Student: This site on an Actinomycetes carbonic anhydrase mixes acidic and basic side chains with nonpolar patches and exposed loop backbone. How does a binder cover such a surface while compensating polar groups for the water they lose? The starting point is a minibinder of 92 residues.

Target sequence: MKAEPPTSAEAAVSSEGSGQNTPLTGFEDLLAANSEYAASFAYSGFDGIAHAGIGVVTCMDSRIPPLEMLGLKPGDAKVLRSAGGRVTELTMTGLVLGVQLLGVRRIMVIPHTRCAMAAMTEDQLREKVELAAGKPAGYLPLNVVPDQLEALRRDVAAVREHPLIGNDVLVGGFMYDVDTGRLRQIS

Starting binder: MISLKEFFRQIVAILEELVATDDKDRQRDLVNELLDRMEEYNKSIHKLTSEEDHGFEFAFAAAKSAKAAVPKGGAKDFARYTIRLMQELIDA

Predicted complex (target, then binder):
Amino acid sequence: MKAEPPTSAEAAVSSEGSGQNTPLTGFEDLLAANSEYAASFAYSGFDGIAHAGIGVVTCMDSRIPPLEMLGLKPGDAKVLRSAGGRVTELTMTGLVLGVQLLGVRRIMVIPHTRCAMAAMTEDQLREKVELAAGKPAGYLPLNVVPDQLEALRRDVAAVREHPLIGNDVLVGGFMYDVDTGRLRQIS
Amino acid sequence: MISLKEFFRQIVAILEELVATDDKDRQRDLVNELLDRMEEYNKSIHKLTSEEDHGFEFAFAAAKSAKAAVPKGGAKDFARYTIRLMQELIDA
């Protein structure tokens, strides 16, 4: 009986070792975490449809977990994020695509408490950025939100009235409390 | 020069003419005038508040959508939307 040589999978692993000509560095911890995540991955074969019919615009703030806070799983919703949780031209485009092509029938706009974009004037924020960077930032658009409830009213109205959204899509405005996790519907 | 709110009202007036006509050549002329006026003001601008800048960016994008809609139909829907966005700026 002839012994079979090492499998091609074993040889491929050996020949594919790290340390190619240009090292890819700086993210090893995240890629290691991703390997553990992928080993038990449960969401294979999903399409891009928002199967709960939900579209979310919320803040980029790291304290907000959009799917978890709504009891949603991967595949359920479209999630868009912006500074201050504002509806912008870019997030509006995402909402239109969500409604027209991806099954979104309910839209939530969700700013949050203790938002940095609501805490100071544009001049104050620009000064802090310039101090931290050591460079001028006059060209940078810093869209502060001095009145979050009025901005929310305007953003919800802009979505509701958009010609490509349609009046049969439900649009609500909410406030997320970063200290309690509670979500309060405003409009 | 004119005030910021008077400039916004002039923009609304062009949009109202666009809503009032079914003539696609007239719609094209009006939307080109509209975008030229909005682009020229943007280049020479008084300082806008962050909320005014946000709202004006939306209105400008909606006006570009109205232009794109002229040959295909639907320019009036985007023109009406743009009026609502400009009215929020005027009323602020």

Tutor: It meets the site with its third and fourth helices, and comparing mutants shows which side chains suit them. The structures are computed, so every effect on binding is a prediction rather than a measurement. Each mutant is made from, and compared with, the best design so far, which we call the working design.

Student: Binder F58, in the third helix, rests against target V87, T88 and M92. What does F58M do?

Tutor: It is predicted to improve binding, and M58 enters the working design. Methionine keeps target V87 and T88 but loses M92. A flexible nonpolar chain may fit here more easily than a rigid ring, though the contacts alone don't explain the gain.

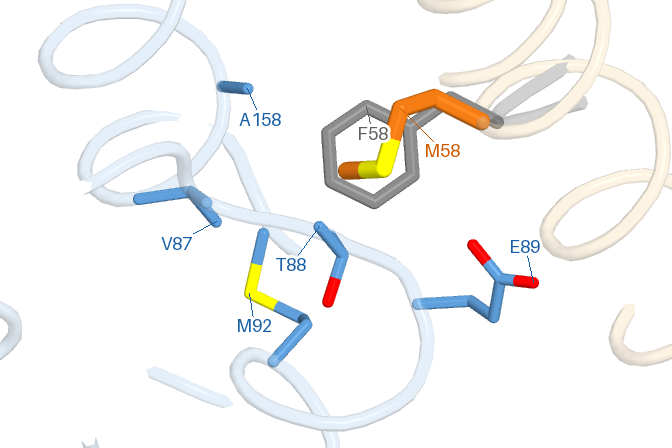
F58M, with the old side chain gray, the new one orange, and target V87, T88, E89, M92 and A158 blue. Each close-up shows one of several predicted models, with close polar atoms joined by dashes; the discussion ignores those that don't recur across predictions.

Student: What about R26E with Y81S? Binder R26 has no lasting target contact, while Y81, in the fourth helix, lies against target A158, E161, H162 and P163 and hydrogen-bonds to the A158 backbone.

Tutor: The pair is predicted to impair binding severely, and no reliable bound arrangement emerges. Serine has neither tyrosine's broad surface nor its reach, making Y81S the likelier cause, although the swaps aren't separated.

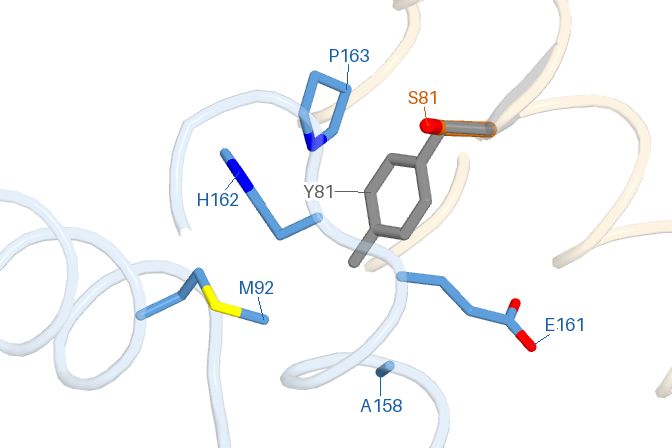
Y81S overlaid on the earlier pose, beside target A158, E161, H162 and P163.

Student: Binder R84 touches target E161, and binder E88 forms a salt bridge with target R153 while sitting near the like-charged E150. How does R84W with E88H fare?

Tutor: Predicted binding is about the same, so neither is kept. Tryptophan spreads over target A157, A158 and E161, while histidine only grazes R154. Added surface and reduced repulsion may offset the lost charge attraction.

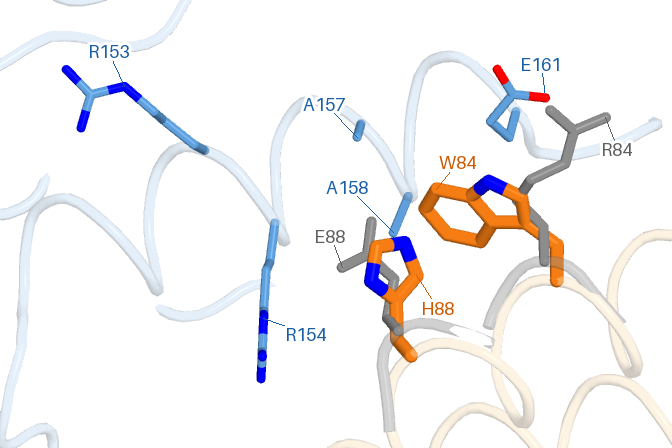
R84W and E88H with target R153, R154, A157, A158 and E161.

Student: Suppose E88L replaces that same glutamate, together with H54Y. Binder H54 leans on target R86 and hydrogen-bonds to it and to the V87 backbone.

Tutor: This mutant is predicted to impair binding greatly, and its placement on the target is uncertain. Histidine's compact ring can donate and accept hydrogen bonds in a geometry that the longer tyrosine probably cannot copy. The leucine may also contribute.

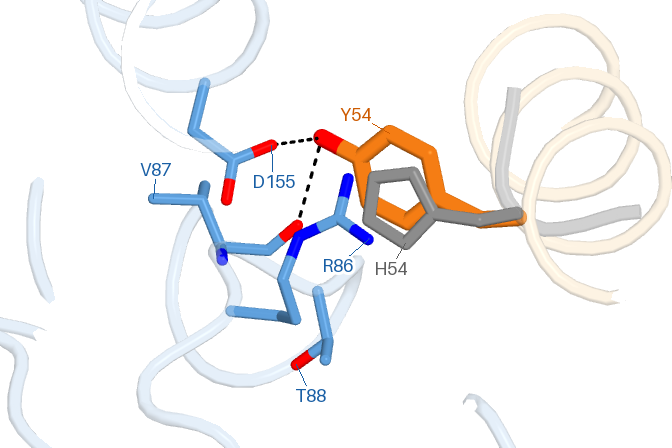
H54Y with target R86, V87, T88 and D155.

Student: Binder D77 sits against target P163. What happens with D77Y alone?

Tutor: The swap is predicted to impair binding sharply. There is no trustworthy complex to inspect, but a bulky ring may not fit where the short aspartate meets the target loop.

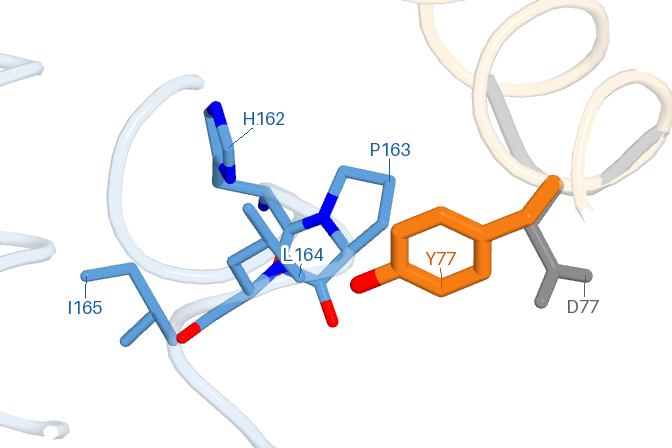
D77Y overlaid on the earlier pose, near target H162, P163, L164 and I165.

Student: And Y81Q with R84K? Both original binder residues touch target E161, with the tyrosine also covering A158, H162 and P163.

Tutor: Together they are predicted to impair binding heavily, leaving no dependable pose. Lysine preserves the positive charge, whereas glutamine gives up the aromatic face, so I suspect the tyrosine's loss matters more.

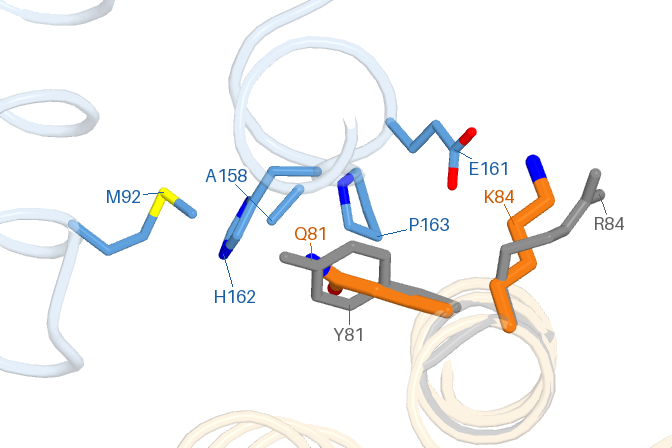
Y81Q and R84K overlaid on the earlier pose, with target A158, E161, H162 and P163.

Student: What if Y81P is the only swap, at that same patch from target A158 to P163?

Tutor: By itself it is predicted to impair binding severely, with no clear docking position. Proline removes the aromatic ring and hydroxyl, and it can also distort a helix, so either effect could be responsible.

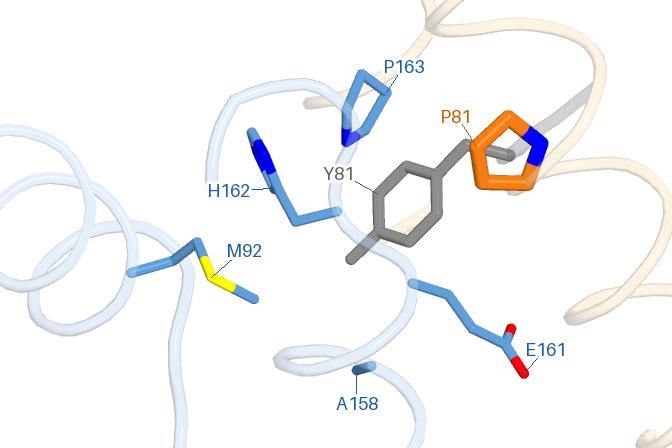
Y81P overlaid on the earlier pose, facing target A158, E161, H162 and P163.

Student: Binder M58 contacts target V87 and T88. How does M58R do alongside Y81S?

Tutor: That combination is predicted to impair binding greatly, and the interface cannot be placed with confidence. Burying a charge beside valine could be costly, but Y81S appears in another poor mutant, so arginine's own effect is unknown.

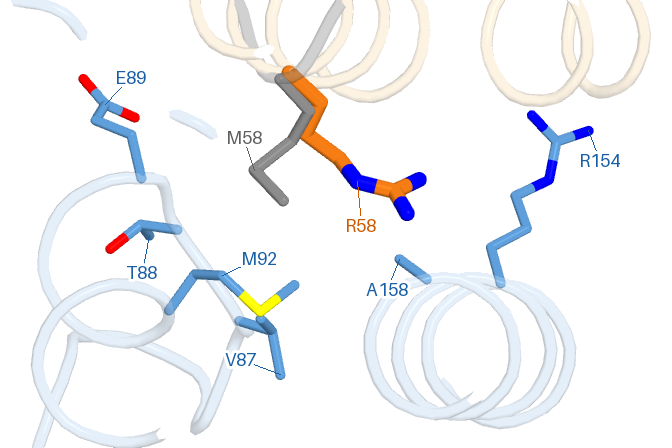
M58R overlaid on the earlier pose, near target V87, T88, E89 and M92.

Student: Consider E88G with A92Q. Binder E88 pairs with target R153, and A92, at the binder's tail, just brushes target R154.

Tutor: These leave predicted binding essentially unchanged and are not carried forward. Glutamine settles against target R154, which glycine scarcely reaches. The salt bridge from binder E88 seems dispensable, perhaps because repulsion from target E150 cancels its benefit.

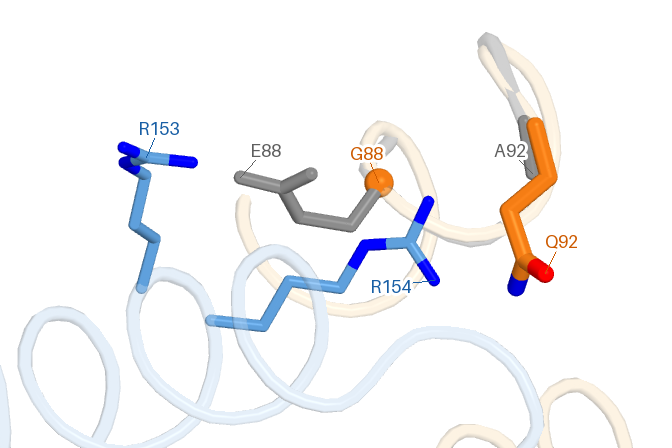
E88G and A92Q with target R153 and R154.

Student: What about E88P, at that position near target R153 and E150, plus L34I? Binder L34, in the second helix, makes no persistent target contact.

Tutor: The mutant is predicted to improve binding, and both swaps join the working design. I34 still has no steady target partner, and P88 lightly touches target R154. Elsewhere, binder L85 gains contact with target A158, while binder K47 loses a salt bridge to target D123. Other mutants remove the glutamate without a gain, so a small shift in helix packing may be involved, and either swap could cause it.

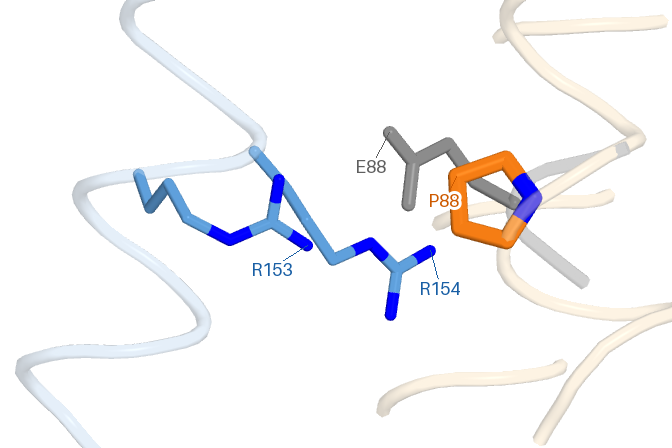
E88P with target R153 and R154.

Student: Binder D77 meets target P163, and binder L89 meets target R154. What comes of D77A with L89V?

Tutor: No real change in binding is predicted, so the working design stands. Alanine still touches target P163, suggesting that this contact needs no carboxylate. The shorter valine loses target R154, but binder P88 now rests against it, possibly compensating.

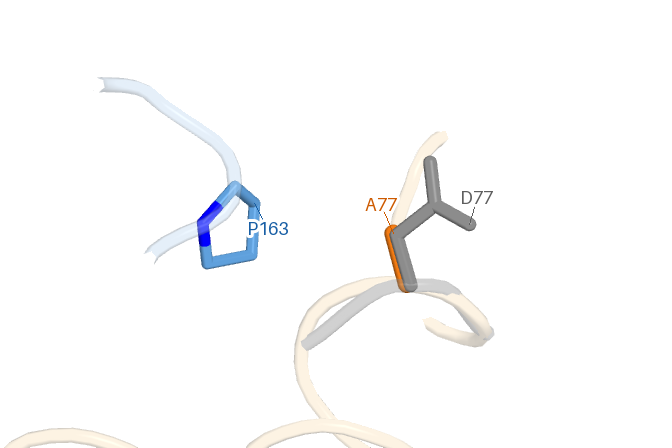
D77A with target P163.

Student: Y81T exchanges one hydroxyl-bearing residue for another, where tyrosine bonds to the target's A158 backbone. What is the result?

Tutor: Threonine is predicted to impair binding drastically, and no convincing complex forms in the prediction. This single swap isolates the position. A hydroxyl on a short, branched side chain probably cannot span the gap or replace the ring's packing.

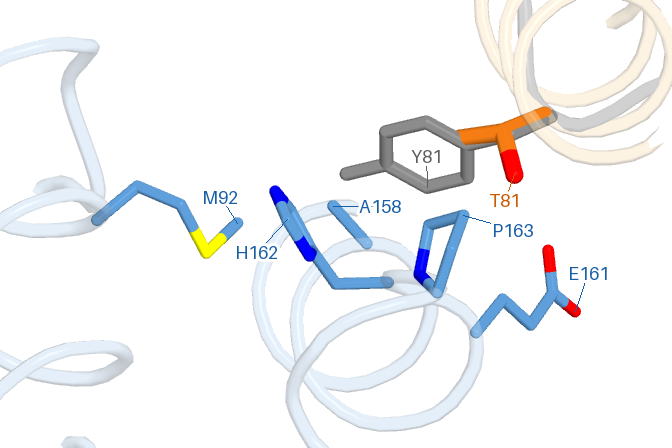
Y81T overlaid on the earlier pose, beside target A158, E161, H162 and P163.

Student: Binder S50 nestles against target N143 and V144, hydrogen-bonding to E122 and the V144 backbone. Binder L85 touches target A158. What do S50E and L85F do?

Tutor: They are predicted to impair binding strongly. E50 touches target V144 and E122, bringing negative charges together, while F85 stays on target A158. Binder M58 loses target V87, although binder K64 gains a salt bridge to target E89 and binder R84 gains packing with target E161. Repulsion and the lost serine hydrogen bonds are plausible causes, but phenylalanine's bulk may share the blame.

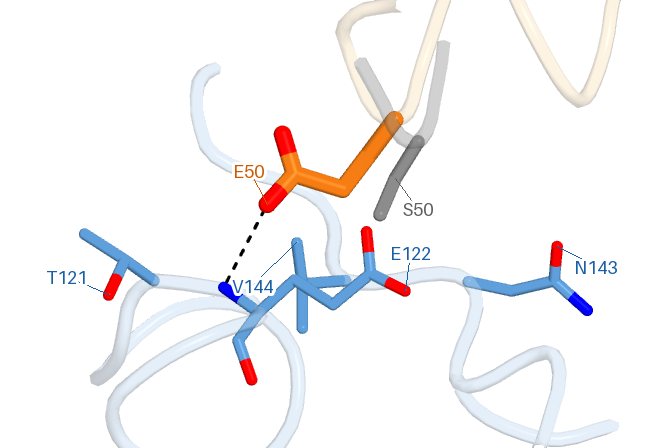
S50E with target T121, E122, N143 and V144.

Student: How about S50P at that serine, with M58Q where methionine lies on target V87 and T88?

Tutor: This pair is also predicted to impair binding by a wide margin. Proline contacts target V144 and P146 without serine's hydrogen bonds. Glutamine bonds to the target's V87 backbone but gives up methionine's packing. Each position may be getting the opposite of the chemistry it prefers, though their shares can't be separated.

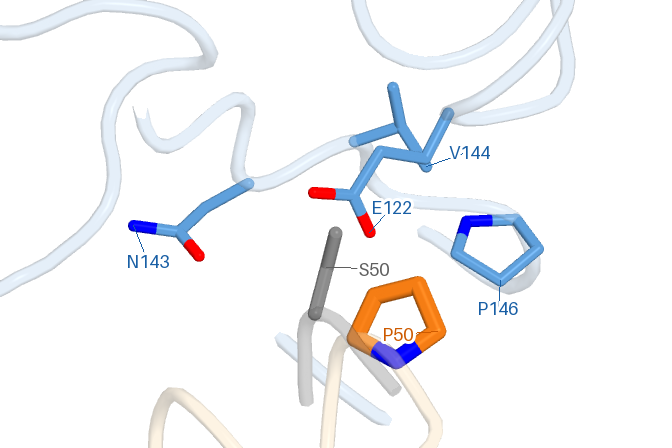
S50P with target E122, N143, V144 and P146.

Student: Binder F78 covers target H162, P163 and L164, next to the patch under binder Y81. What follows from F78R with Y81V?

Tutor: The swaps are predicted to impair binding profoundly, leaving the bound position unresolved. Removing both rings probably strips the cover from target P163. Since other swaps at binder Y81 are damaging alone, this says little about F78 itself.

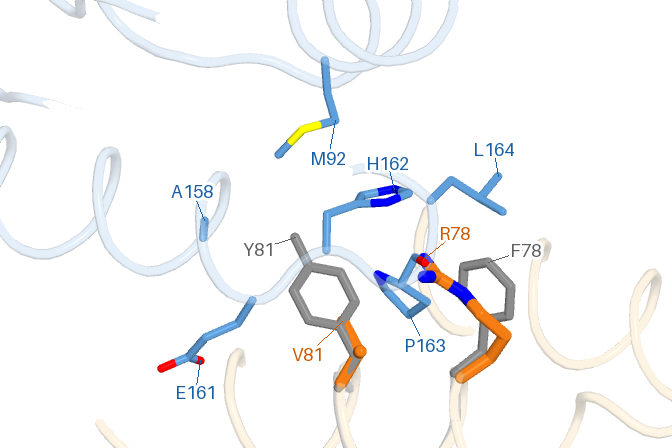
F78R and Y81V overlaid on the earlier pose, with target A158, H162, P163 and L164.

Student: Binder D53 hardly reaches target N143, and binder L89 lies against target R154. What about D53R with L89F?

Tutor: They are predicted to improve binding, and the working design takes both. R53 forms a salt bridge with target E122, rests on P141 and hydrogen-bonds to N143, while binder S50 loses its bond to target E122. F89 keeps the contact with target R154. A long, positive side chain plausibly suits this acidic neighbor better than aspartate does, though the phenyl ring may help too.

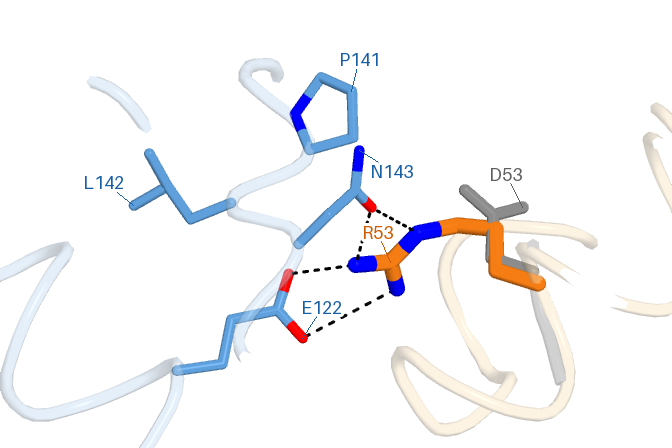
D53R with target E122, P141, L142 and N143.

Student: In this working design, binder R84 makes a salt bridge with target E161. What does R84P do?

Tutor: It is predicted to impair binding, so arginine stays. Proline only skims target E161, binder F78 loses target H162, and binder L85 loses target A158. Binder S50 gains hydrogen bonds to target E122 and the L142 backbone, apparently not enough to offset the missing charge pair and a possibly disturbed fourth helix.

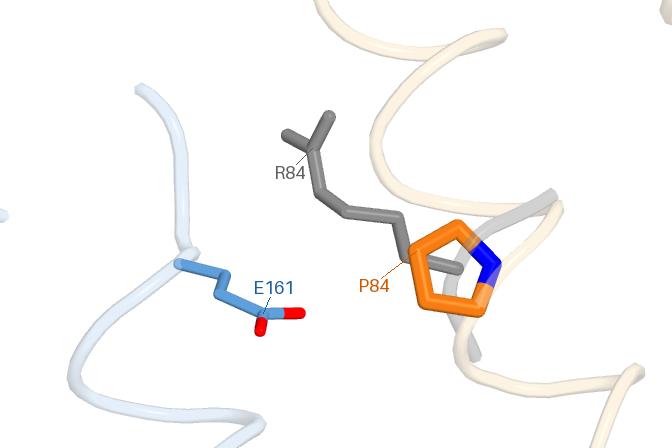
R84P with target E161.

Student: Which design comes out best overall?

Tutor: The one carrying L34I, D53R, F58M, E88P and L89F, which together are predicted to improve binding greatly over the start, with a confidently modelled interface.

Final binder: MISLKEFFRQIVAILEELVATDDKDRQRDLVNEILDRMEEYNKSIHKLTSEERHGFEMAFAAAKSAKAAVPKGGAKDFARYTIRLMQPFIDA

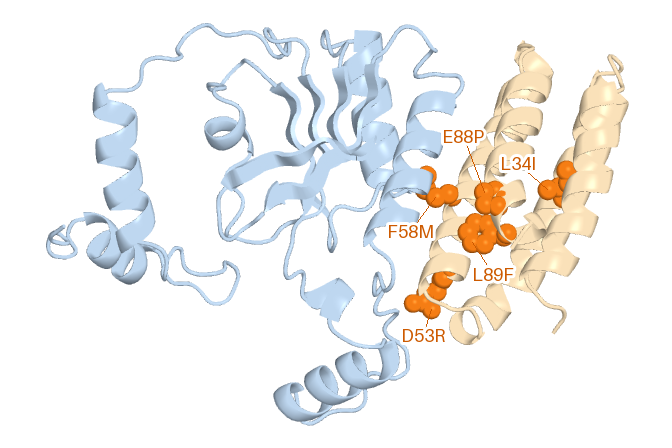
The final complex, with the target pale blue, the binder pale orange, and side chains that differ from the start as orange spheres.

Student: So what does this target want from a binder?

Tutor: On the binder's third helix, the predictions favor closely matched polar groups. Small S50 bonds to the target's V144 backbone, long, positive R53 reaches target E122, and H54 bonds to target R86 and the V87 backbone. Binder E51 pairs with target R86 and R154, though no mutant tests it. Beside these, flexible, nonpolar M58 suits target V87 and T88.

On the fourth helix, they most clearly favor Y81, with its ring over the target's A158 to P163 patch and its bond to backbone. Binder F78 extends that cover, positive R84 meets target E161, and nonpolar L85 and F89 lie on target A158 and R154, respectively. Binder position 88 needs no acid.

The predictions argue against replacing binder Y81, placing a bulky ring at 77, or putting proline at 84, even though proline is accommodated at 88. Less firmly, because the evidence comes from paired swaps, they disfavor acid or proline at 50, tyrosine at 54, and polar or charged side chains at 58.